Interviewer: The target is a DUF4314 domain-containing protein, with this sequence: MDAKIFNNLKIIYPVGTKVRLVKMDDPHPVPKGTLGTVIGVDDIGSLLVKWENGSCLNVLYGIDIVEKVK

The starting antibody Fv, numbered sequentially along each chain, is: VH: QVQLQQSGPRLVRPSQTLSLTCAISGDSISNSTDLWSWIRQSPSRGLEWLGRTYYRSRWLNEYAVSVKSRITVNPDTSRNQFTLQLNSVTPEDTALYYCARLARLDRSLVFDYWGQGTLVTVSS VL: QSALTQPASVSGSPGQSITISCTGTSSNIGGNYPVTWYQQHPDKAPKVLLYYNSRRPSGVSSRFSGSKSGNTASLTISGLQAEDQADYHCSSSSSGSPRVFGGGTKLTVL

Predicted complex (target, then binder):
Amino acid sequence: MDAKIFNNLKIIYPVGTKVRLVKMDDPHPVPKGTLGTVIGVDDIGSLLVKWENGSCLNVLYGIDIVEKVK
Amino acid sequence: QVQLQQSGPRLVRPSQTLSLTCAISGDSISNSTDLWSWIRQSPSRGLEWLGRTYYRSRWLNEYAVSVKSRITVNPDTSRNQFTLQLNSVTPEDTALYYCARLARLDRSLVFDYWGQGTLVTVSS
Amino acid sequence: QSALTQPASVSGSPGQSITISCTGTSSNIGGNYPVTWYQQHPDKAPKVLLYYNSRRPSGVSSRFSGSKSGNTASLTISGLQAEDQADYHCSSSSSGSPRVFGGGTKLTVL
């Protein structure tokens, strides 16, 4: 993990940031378009998200894709 | 294949410093983004995370609140190892000490490789 | 005190199913932090049994399953076998602490 990317994630996605899932590379993904709220960033540069559908799946930076929403 | 080999004394007197070394083979501490950790185990407290050292453009450390005034974890890149120093030990520090690598498995962080463990007794 | 609460011991007979609980707070398990389970046989280091609440690494039997609801994670072992006799540890991360563990559960197979 590049330290610049790791440090920037907390700035880009502070706790409370609203996101929408665009793409998730997982056998049982959060569905595209699902809304969620960022609750933190972990040690491998993943976003911890509370999804509105109840999912607990994190977002892997550089693999999965989310977009910020209002 | 990654292996972690521990070394260090098994008996330490109260008020002295506990020092352990974890040698790494099959991976490079200086070229890894993994987190190099110390964990201890006792019957009364179970597994207890103590601290870690890891590289993110510079070497960083994080320590458990319970020991942070007494603990130091240092990398030794020339020997591909890392160390634990725990100062001012008491009998409550008697435990089985492990080094372990915290690394990504799929979407999670896990301790995937552990040293063999070193039972350290603190006694006069 | 361990950050995550596990029963100290559980027991079962071969062929039965047993469940080991791991209860935390909204700061860890309840806050969507994933749970990892470790199995530890006597005189051995722990090894990953389940990760991300319920996922199995290659080589781990489907007899081991996991779930999470609210502040509690559960490990279920079906078709209990003698080699399942071991210590079981849950772990998570937490807001404000990089790694937390349960106190461990000793499983006895009778």

Every structure and binding outcome here comes from prediction rather than measurement.

What happens with heavy Arg107→Asn / light Arg55→Lys?

Designer: Predicted affinity falls sharply. In the starting design, heavy Arg107 in CDR-H3 forms salt bridges with target Asp26 and Asp64, hydrogen-bonds to target Asp25 and Asn58, and lies against target Met24 and Leu60. Light Arg55 in CDR-L2 also pairs with target Asp26. Asparagine lacks arginine's reach and charge, while lysine keeps the charge in a different shape. The variant has no reliable pose, and the two effects cannot be separated. The start remains the baseline.

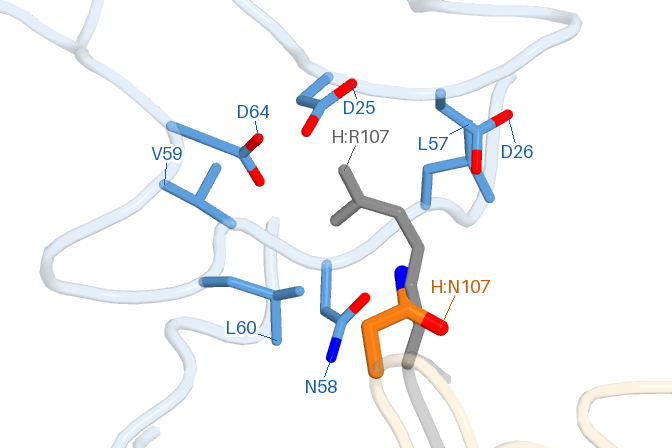
Heavy Arg107→Asn is overlaid on the earlier pose near target Asp26, Asn58 and Asp64, with the old side chain gray, the new one orange and target residues blue. Here and below, any dashes link polar atoms that lie close in one sampled model; only those that persist from model to model count as bonds in the text.

Interviewer: What about heavy Arg107→Met / light Tyr52→Leu?

Designer: The calculation strongly disfavors it and gives no dependable binding geometry. In the baseline, light Tyr52 in CDR-L2 rests along target Cys56, Leu57 and Asn58, hydrogen-bonding to that loop. A leucine side chain cannot make those bonds, and methionine offers length without arginine's charge. Hydrophobic contact alone probably does not satisfy this patch, though either mutation could dominate.

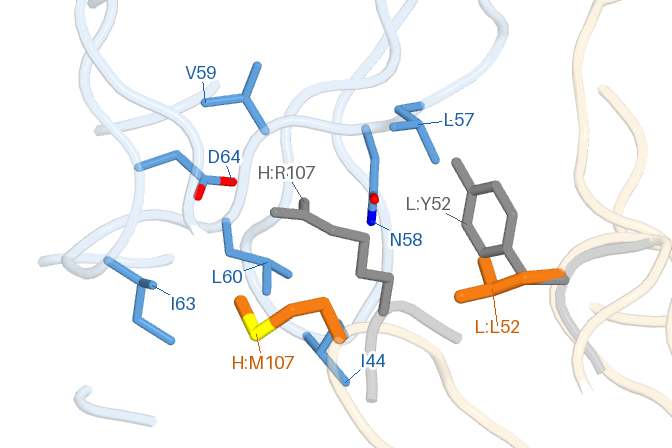
Heavy Arg107→Met / light Tyr52→Leu is overlaid on the earlier pose near target Leu57, Asn58, Leu60 and Asp64.

Interviewer: How does heavy Ala103→Gly / light Tyr33→His fare?

Designer: It is predicted to be advantageous and becomes the baseline. Heavy position 103 in CDR-H3 has no stable target contact with either residue. Light His33 in CDR-L1 sits against target Leu48, as tyrosine does. Next door, light Asn32 gains contact with target Ile39 and hydrogen bonds to target Asn58, while the heavy chain gives up some contacts. The smaller ring may let CDR-L1 settle differently, but this pair alone cannot assign the credit.

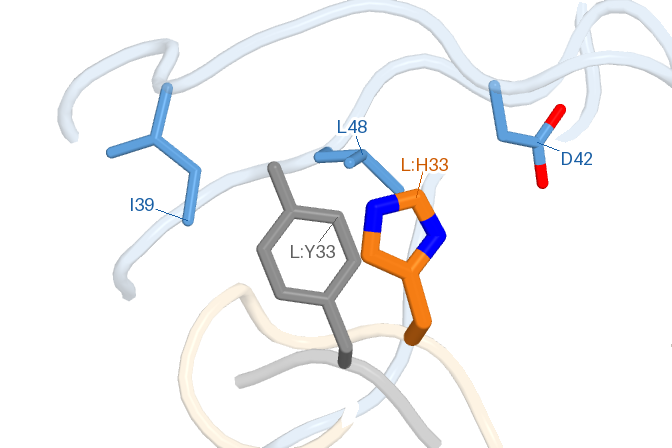
Light Tyr33→His is shown with target Ile39, Asp42 and Leu48.

Interviewer: And light His33→Tyr, with heavy Gly103 kept?

Designer: Predicted affinity falls, so histidine stays. Tyrosine still meets target Leu48, but light Asn32 loses its contact with target Ile39 and backbone-mediated hydrogen bonds with target Val49 and Asn58. This reversal isolates a contribution from histidine, plausibly through how it positions its neighbor.

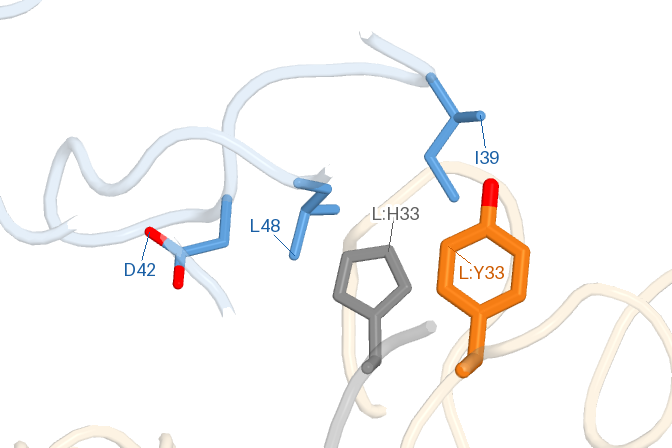
Light His33→Tyr is shown beside target Ile39, Asp42 and Leu48.

Interviewer: What does heavy Leu60→Asn do?

Designer: The predicted effect is negative. This CDR-H2 leucine only grazes target Met1 and Asp2, and asparagine makes no lasting contact. Elsewhere, hydrogen bonding to target Asn58 shifts from light Asn32 to heavy Arg107. The local contacts do not really explain the loss, and leucine is retained.

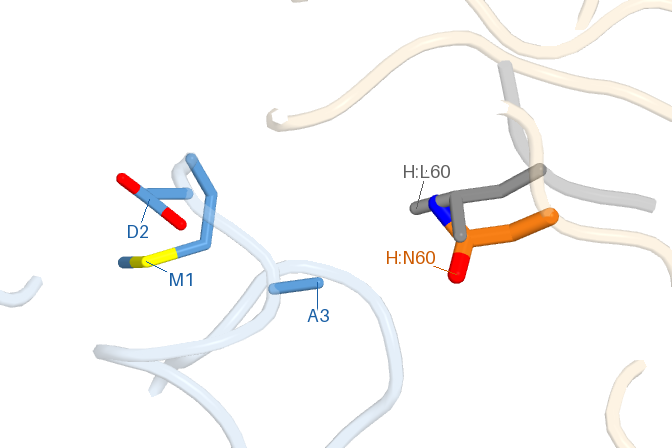
Heavy Leu60→Asn appears with target Met1, Asp2 and Ala3.

Interviewer: How about heavy Asp106→Gly?

Designer: It is expected to reduce affinity, so the baseline stands. Heavy Asp106 in CDR-H3 lies near the like charge of target Asp26. Glycine removes that apparent repulsion and just brushes target Leu60, but light Asn32 loses its hydrogen bonds to target Asn58. Added loop flexibility may outweigh the electrostatic relief in this background.

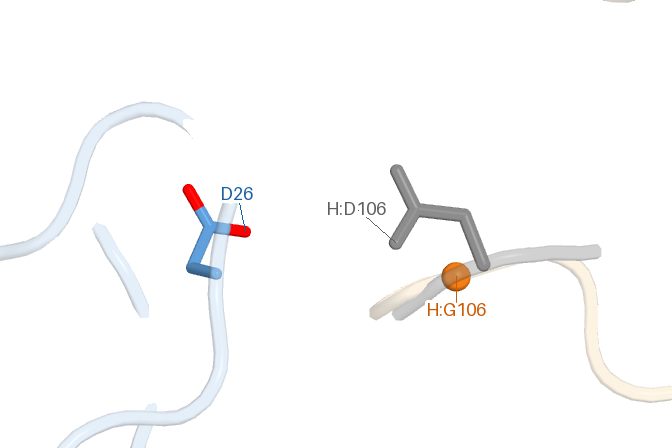
Heavy Asp106→Gly is shown near target Asp26.

Interviewer: What comes of heavy Leu109→Ala?

Designer: Predicted affinity rises, and this variant becomes the baseline. Alanine keeps this CDR-H3 position's contact with target Ile44, while heavy Arg52 now nestles against its salt-bridge partner, target Asp43. A methyl group seems sufficient here, and trimming the bulk may let that target loop fit more closely.

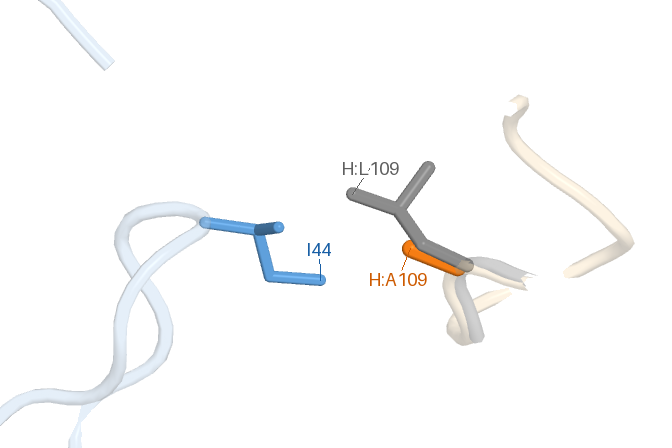
Heavy Leu109→Ala is shown with target Ile44.

Interviewer: And light Arg99→Glu?

Designer: It is predicted to be very damaging. Light Arg99 in CDR-L3 forms a salt bridge with target Asp43, whereas glutamate puts a negative charge beside that carboxylate. Heavy Arg52 also loses its close packing against the same aspartate. Turning attraction into repulsion is the likely cause, and arginine stays.

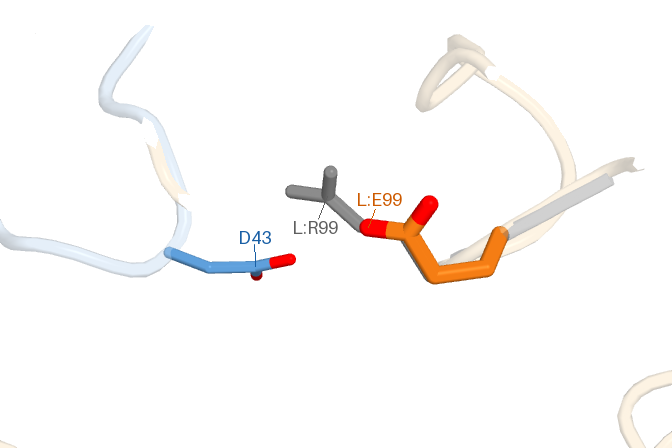
Light Arg99→Glu is shown near target Asp43, with the old binder overlaid on the new pose.

Interviewer: What is the result for light Asn32→Leu / light His33→Met?

Designer: The calculation disfavors it, and neither mutation is kept. Light Asn32 touches target Ile39 and hydrogen-bonds with target Val49 and Asn58; leucine instead leans on target Lys50 and Cys56. Methionine preserves histidine's contact with target Leu48. The strand backbone at target Val49 probably suits an amide partner better than a hydrocarbon, though losing histidine may also matter.

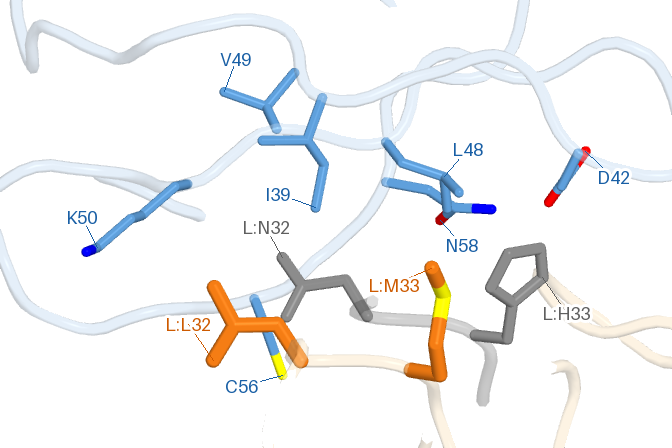
Light Asn32→Leu / light His33→Met appears among target Ile39, Leu48, Val49, Lys50, Cys56 and Asn58.

Interviewer: How does heavy Tyr54→Phe / light Gly31→Phe compare?

Designer: Predicted affinity falls steeply, leaving the baseline unchanged. Heavy position 54 in CDR-H2 has no persistent target contact either way. Light Gly31 in CDR-L1 skims target Ile39 and Leu48, and phenylalanine presses against that isoleucine. Meanwhile, heavy Ala109 loses target Ile44, and light Asn32 loses its backbone bond to target Asn58. The added ring may shift the interface, but its effect is not isolated.

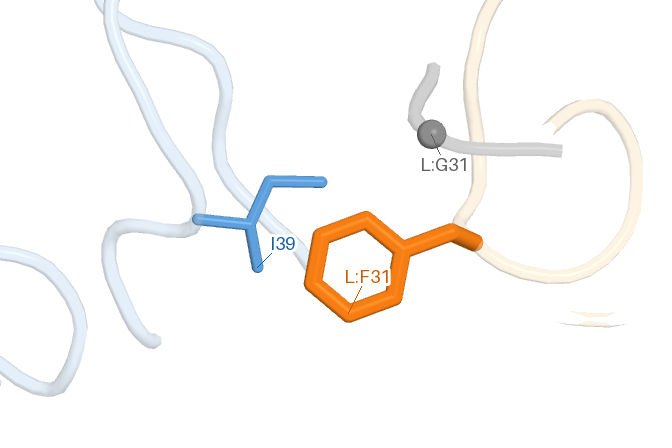
Light Gly31→Phe is shown beside target Ile39.

Interviewer: What about heavy Arg52→Gly / heavy Ser108→Thr?

Designer: The predicted effect is strongly negative, and the pair is dropped. In the baseline, heavy Arg52 in CDR-H2 lies against target Asp43 in a salt bridge, while heavy Ser108 in CDR-H3 scarcely reaches target Ile44. No trustworthy pose emerges for the variant. Removing the charged side chain is the likelier cause, although threonine's branching could contribute.

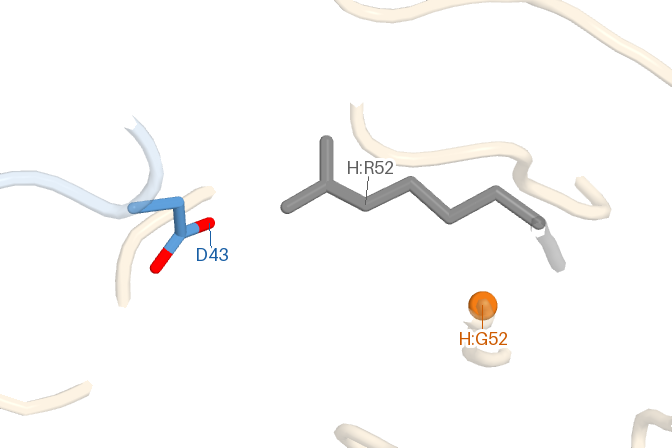
Heavy Arg52→Gly is shown with target Asp43.

Interviewer: And heavy Ala109→Leu / light Arg99→Glu?

Designer: It is expected to reduce affinity greatly, so the baseline holds. The modelled placement is too uncertain to read new contacts. The mutations restore bulk where alanine meets target Ile44 and reverse the charge that pairs with target Asp43. Leucine and glutamate are each the less favored choice in single comparisons, so both plausibly contribute.

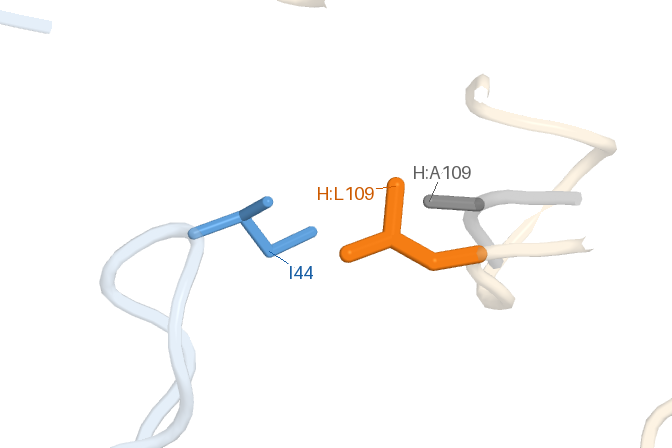
Heavy Ala109→Leu appears beside target Ile44.

Interviewer: What happens with light Arg55→Tyr?

Designer: It is strongly disfavored by the calculation and is not kept. The salt bridge to target Asp26 disappears, and tyrosine finds no stable contact in its place. Light Asn32 also loses hydrogen bonds with target Val49 and Asn58. A large neutral ring apparently cannot replace a positive charge at this acidic loop.

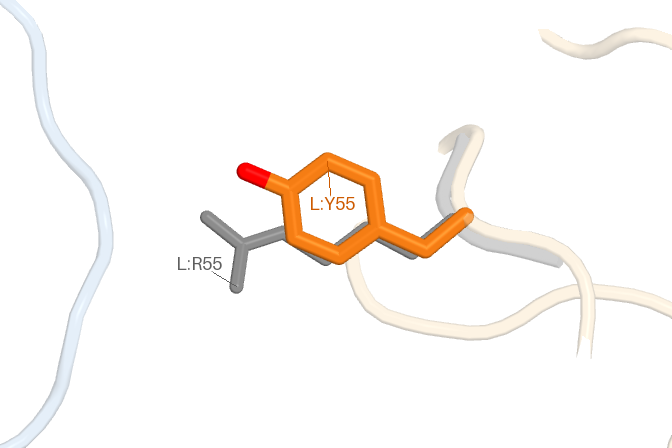
Light Arg55→Tyr is shown with the old binder overlaid on the new pose and no target residue close enough to draw.

Interviewer: And light Arg55→Asn?

Designer: This too is predicted to be highly damaging, so arginine remains. Asparagine makes no sustained target contact, and light Tyr52 loses a hydrogen bond to target Asn58. Both a large and a small neutral replacement give up the salt bridge with target Asp26, which suggests that charge delivered at sufficient reach is what matters.

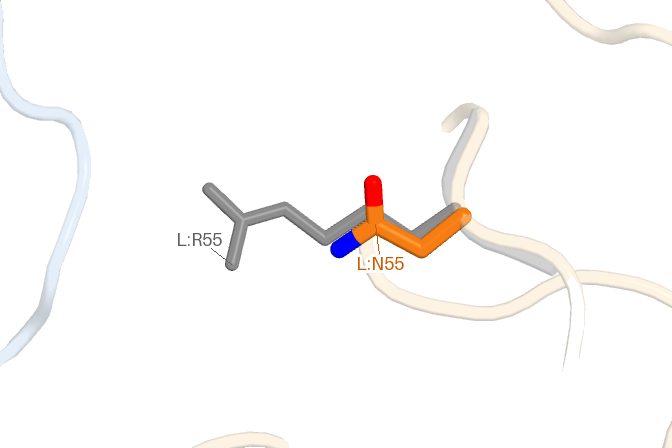
Light Arg55→Asn is shown with the old binder placed on the new pose and no target residue within drawing distance.

Interviewer: How does heavy Arg56→Lys / heavy Asp106→Gly fare?

Designer: It is expected to enhance affinity, and both mutations are kept. Heavy Arg56 in CDR-H2 only grazes target Met1, and lysine lightly touches target Met1 and Asp2. Heavy Gly106 makes no steady contact but removes the negative charge near target Asp26. That glycine is disfavored alone on the earlier baseline with heavy Leu109, so the gain could come from lysine, the combination or the changed background. These faint contacts do not settle it.

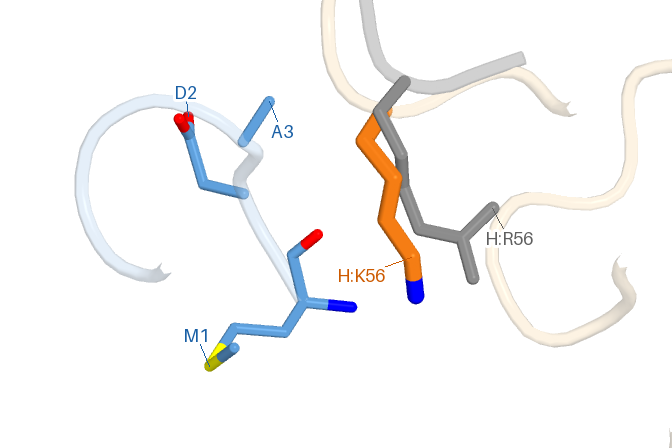
Heavy Arg56→Lys is shown with target Met1, Asp2 and Ala3.

Interviewer: Which design comes out best overall?

Designer: The one carrying heavy Arg56→Lys / heavy Ala103→Gly / heavy Asp106→Gly / heavy Leu109→Ala / light Tyr33→His. The calculation strongly favors it over the start, and its interface is modelled with confidence. Its sequence is: VH: QVQLQQSGPRLVRPSQTLSLTCAISGDSISNSTDLWSWIRQSPSRGLEWLGRTYYKSRWLNEYAVSVKSRITVNPDTSRNQFTLQLNSVTPEDTALYYCARLGRLGRSAVFDYWGQGTLVTVSS VL: QSALTQPASVSGSPGQSITISCTGTSSNIGGNHPVTWYQQHPDKAPKVLLYYNSRRPSGVSSRFSGSKSGNTASLTISGLQAEDQADYHCSSSSSGSPRVFGGGTKLTVL

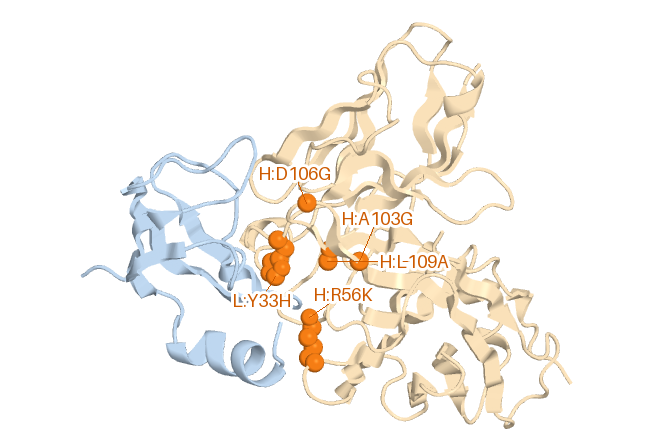
The whole final complex is shown with the target pale blue, the binder pale orange and side chains that differ from the start as orange spheres.

Interviewer: What does this target want from a binder?

Designer: The predictions favor long, positive side chains facing its acidic loops: heavy Arg52 and light Arg99 at target Asp43, light Arg55 at target Asp26, and heavy Arg107 spanning target Asp26 and Asp64. Single mutations support the light-chain arginines, whereas the evidence for the heavy-chain ones comes from paired mutations.

They also favor hydrogen-bonding partners for the target's backbone, with light Asn32 at target Val49 and light Tyr52 along target Cys56 to Asn58. At the hydrophobic contacts, modest size is preferred: histidine over tyrosine at light 33 against target Leu48, and alanine over leucine at heavy 109 against target Ile44.

The predictions argue against an acidic side chain facing target Asp43, neutral replacements for the salt-bridging arginines, hydrophobic substitutes for the hydrogen-bonding residues and, less certainly, bulk at light 31. Glycine at heavy 106 is favored only in combination, so it needs judging together with the rest of the design.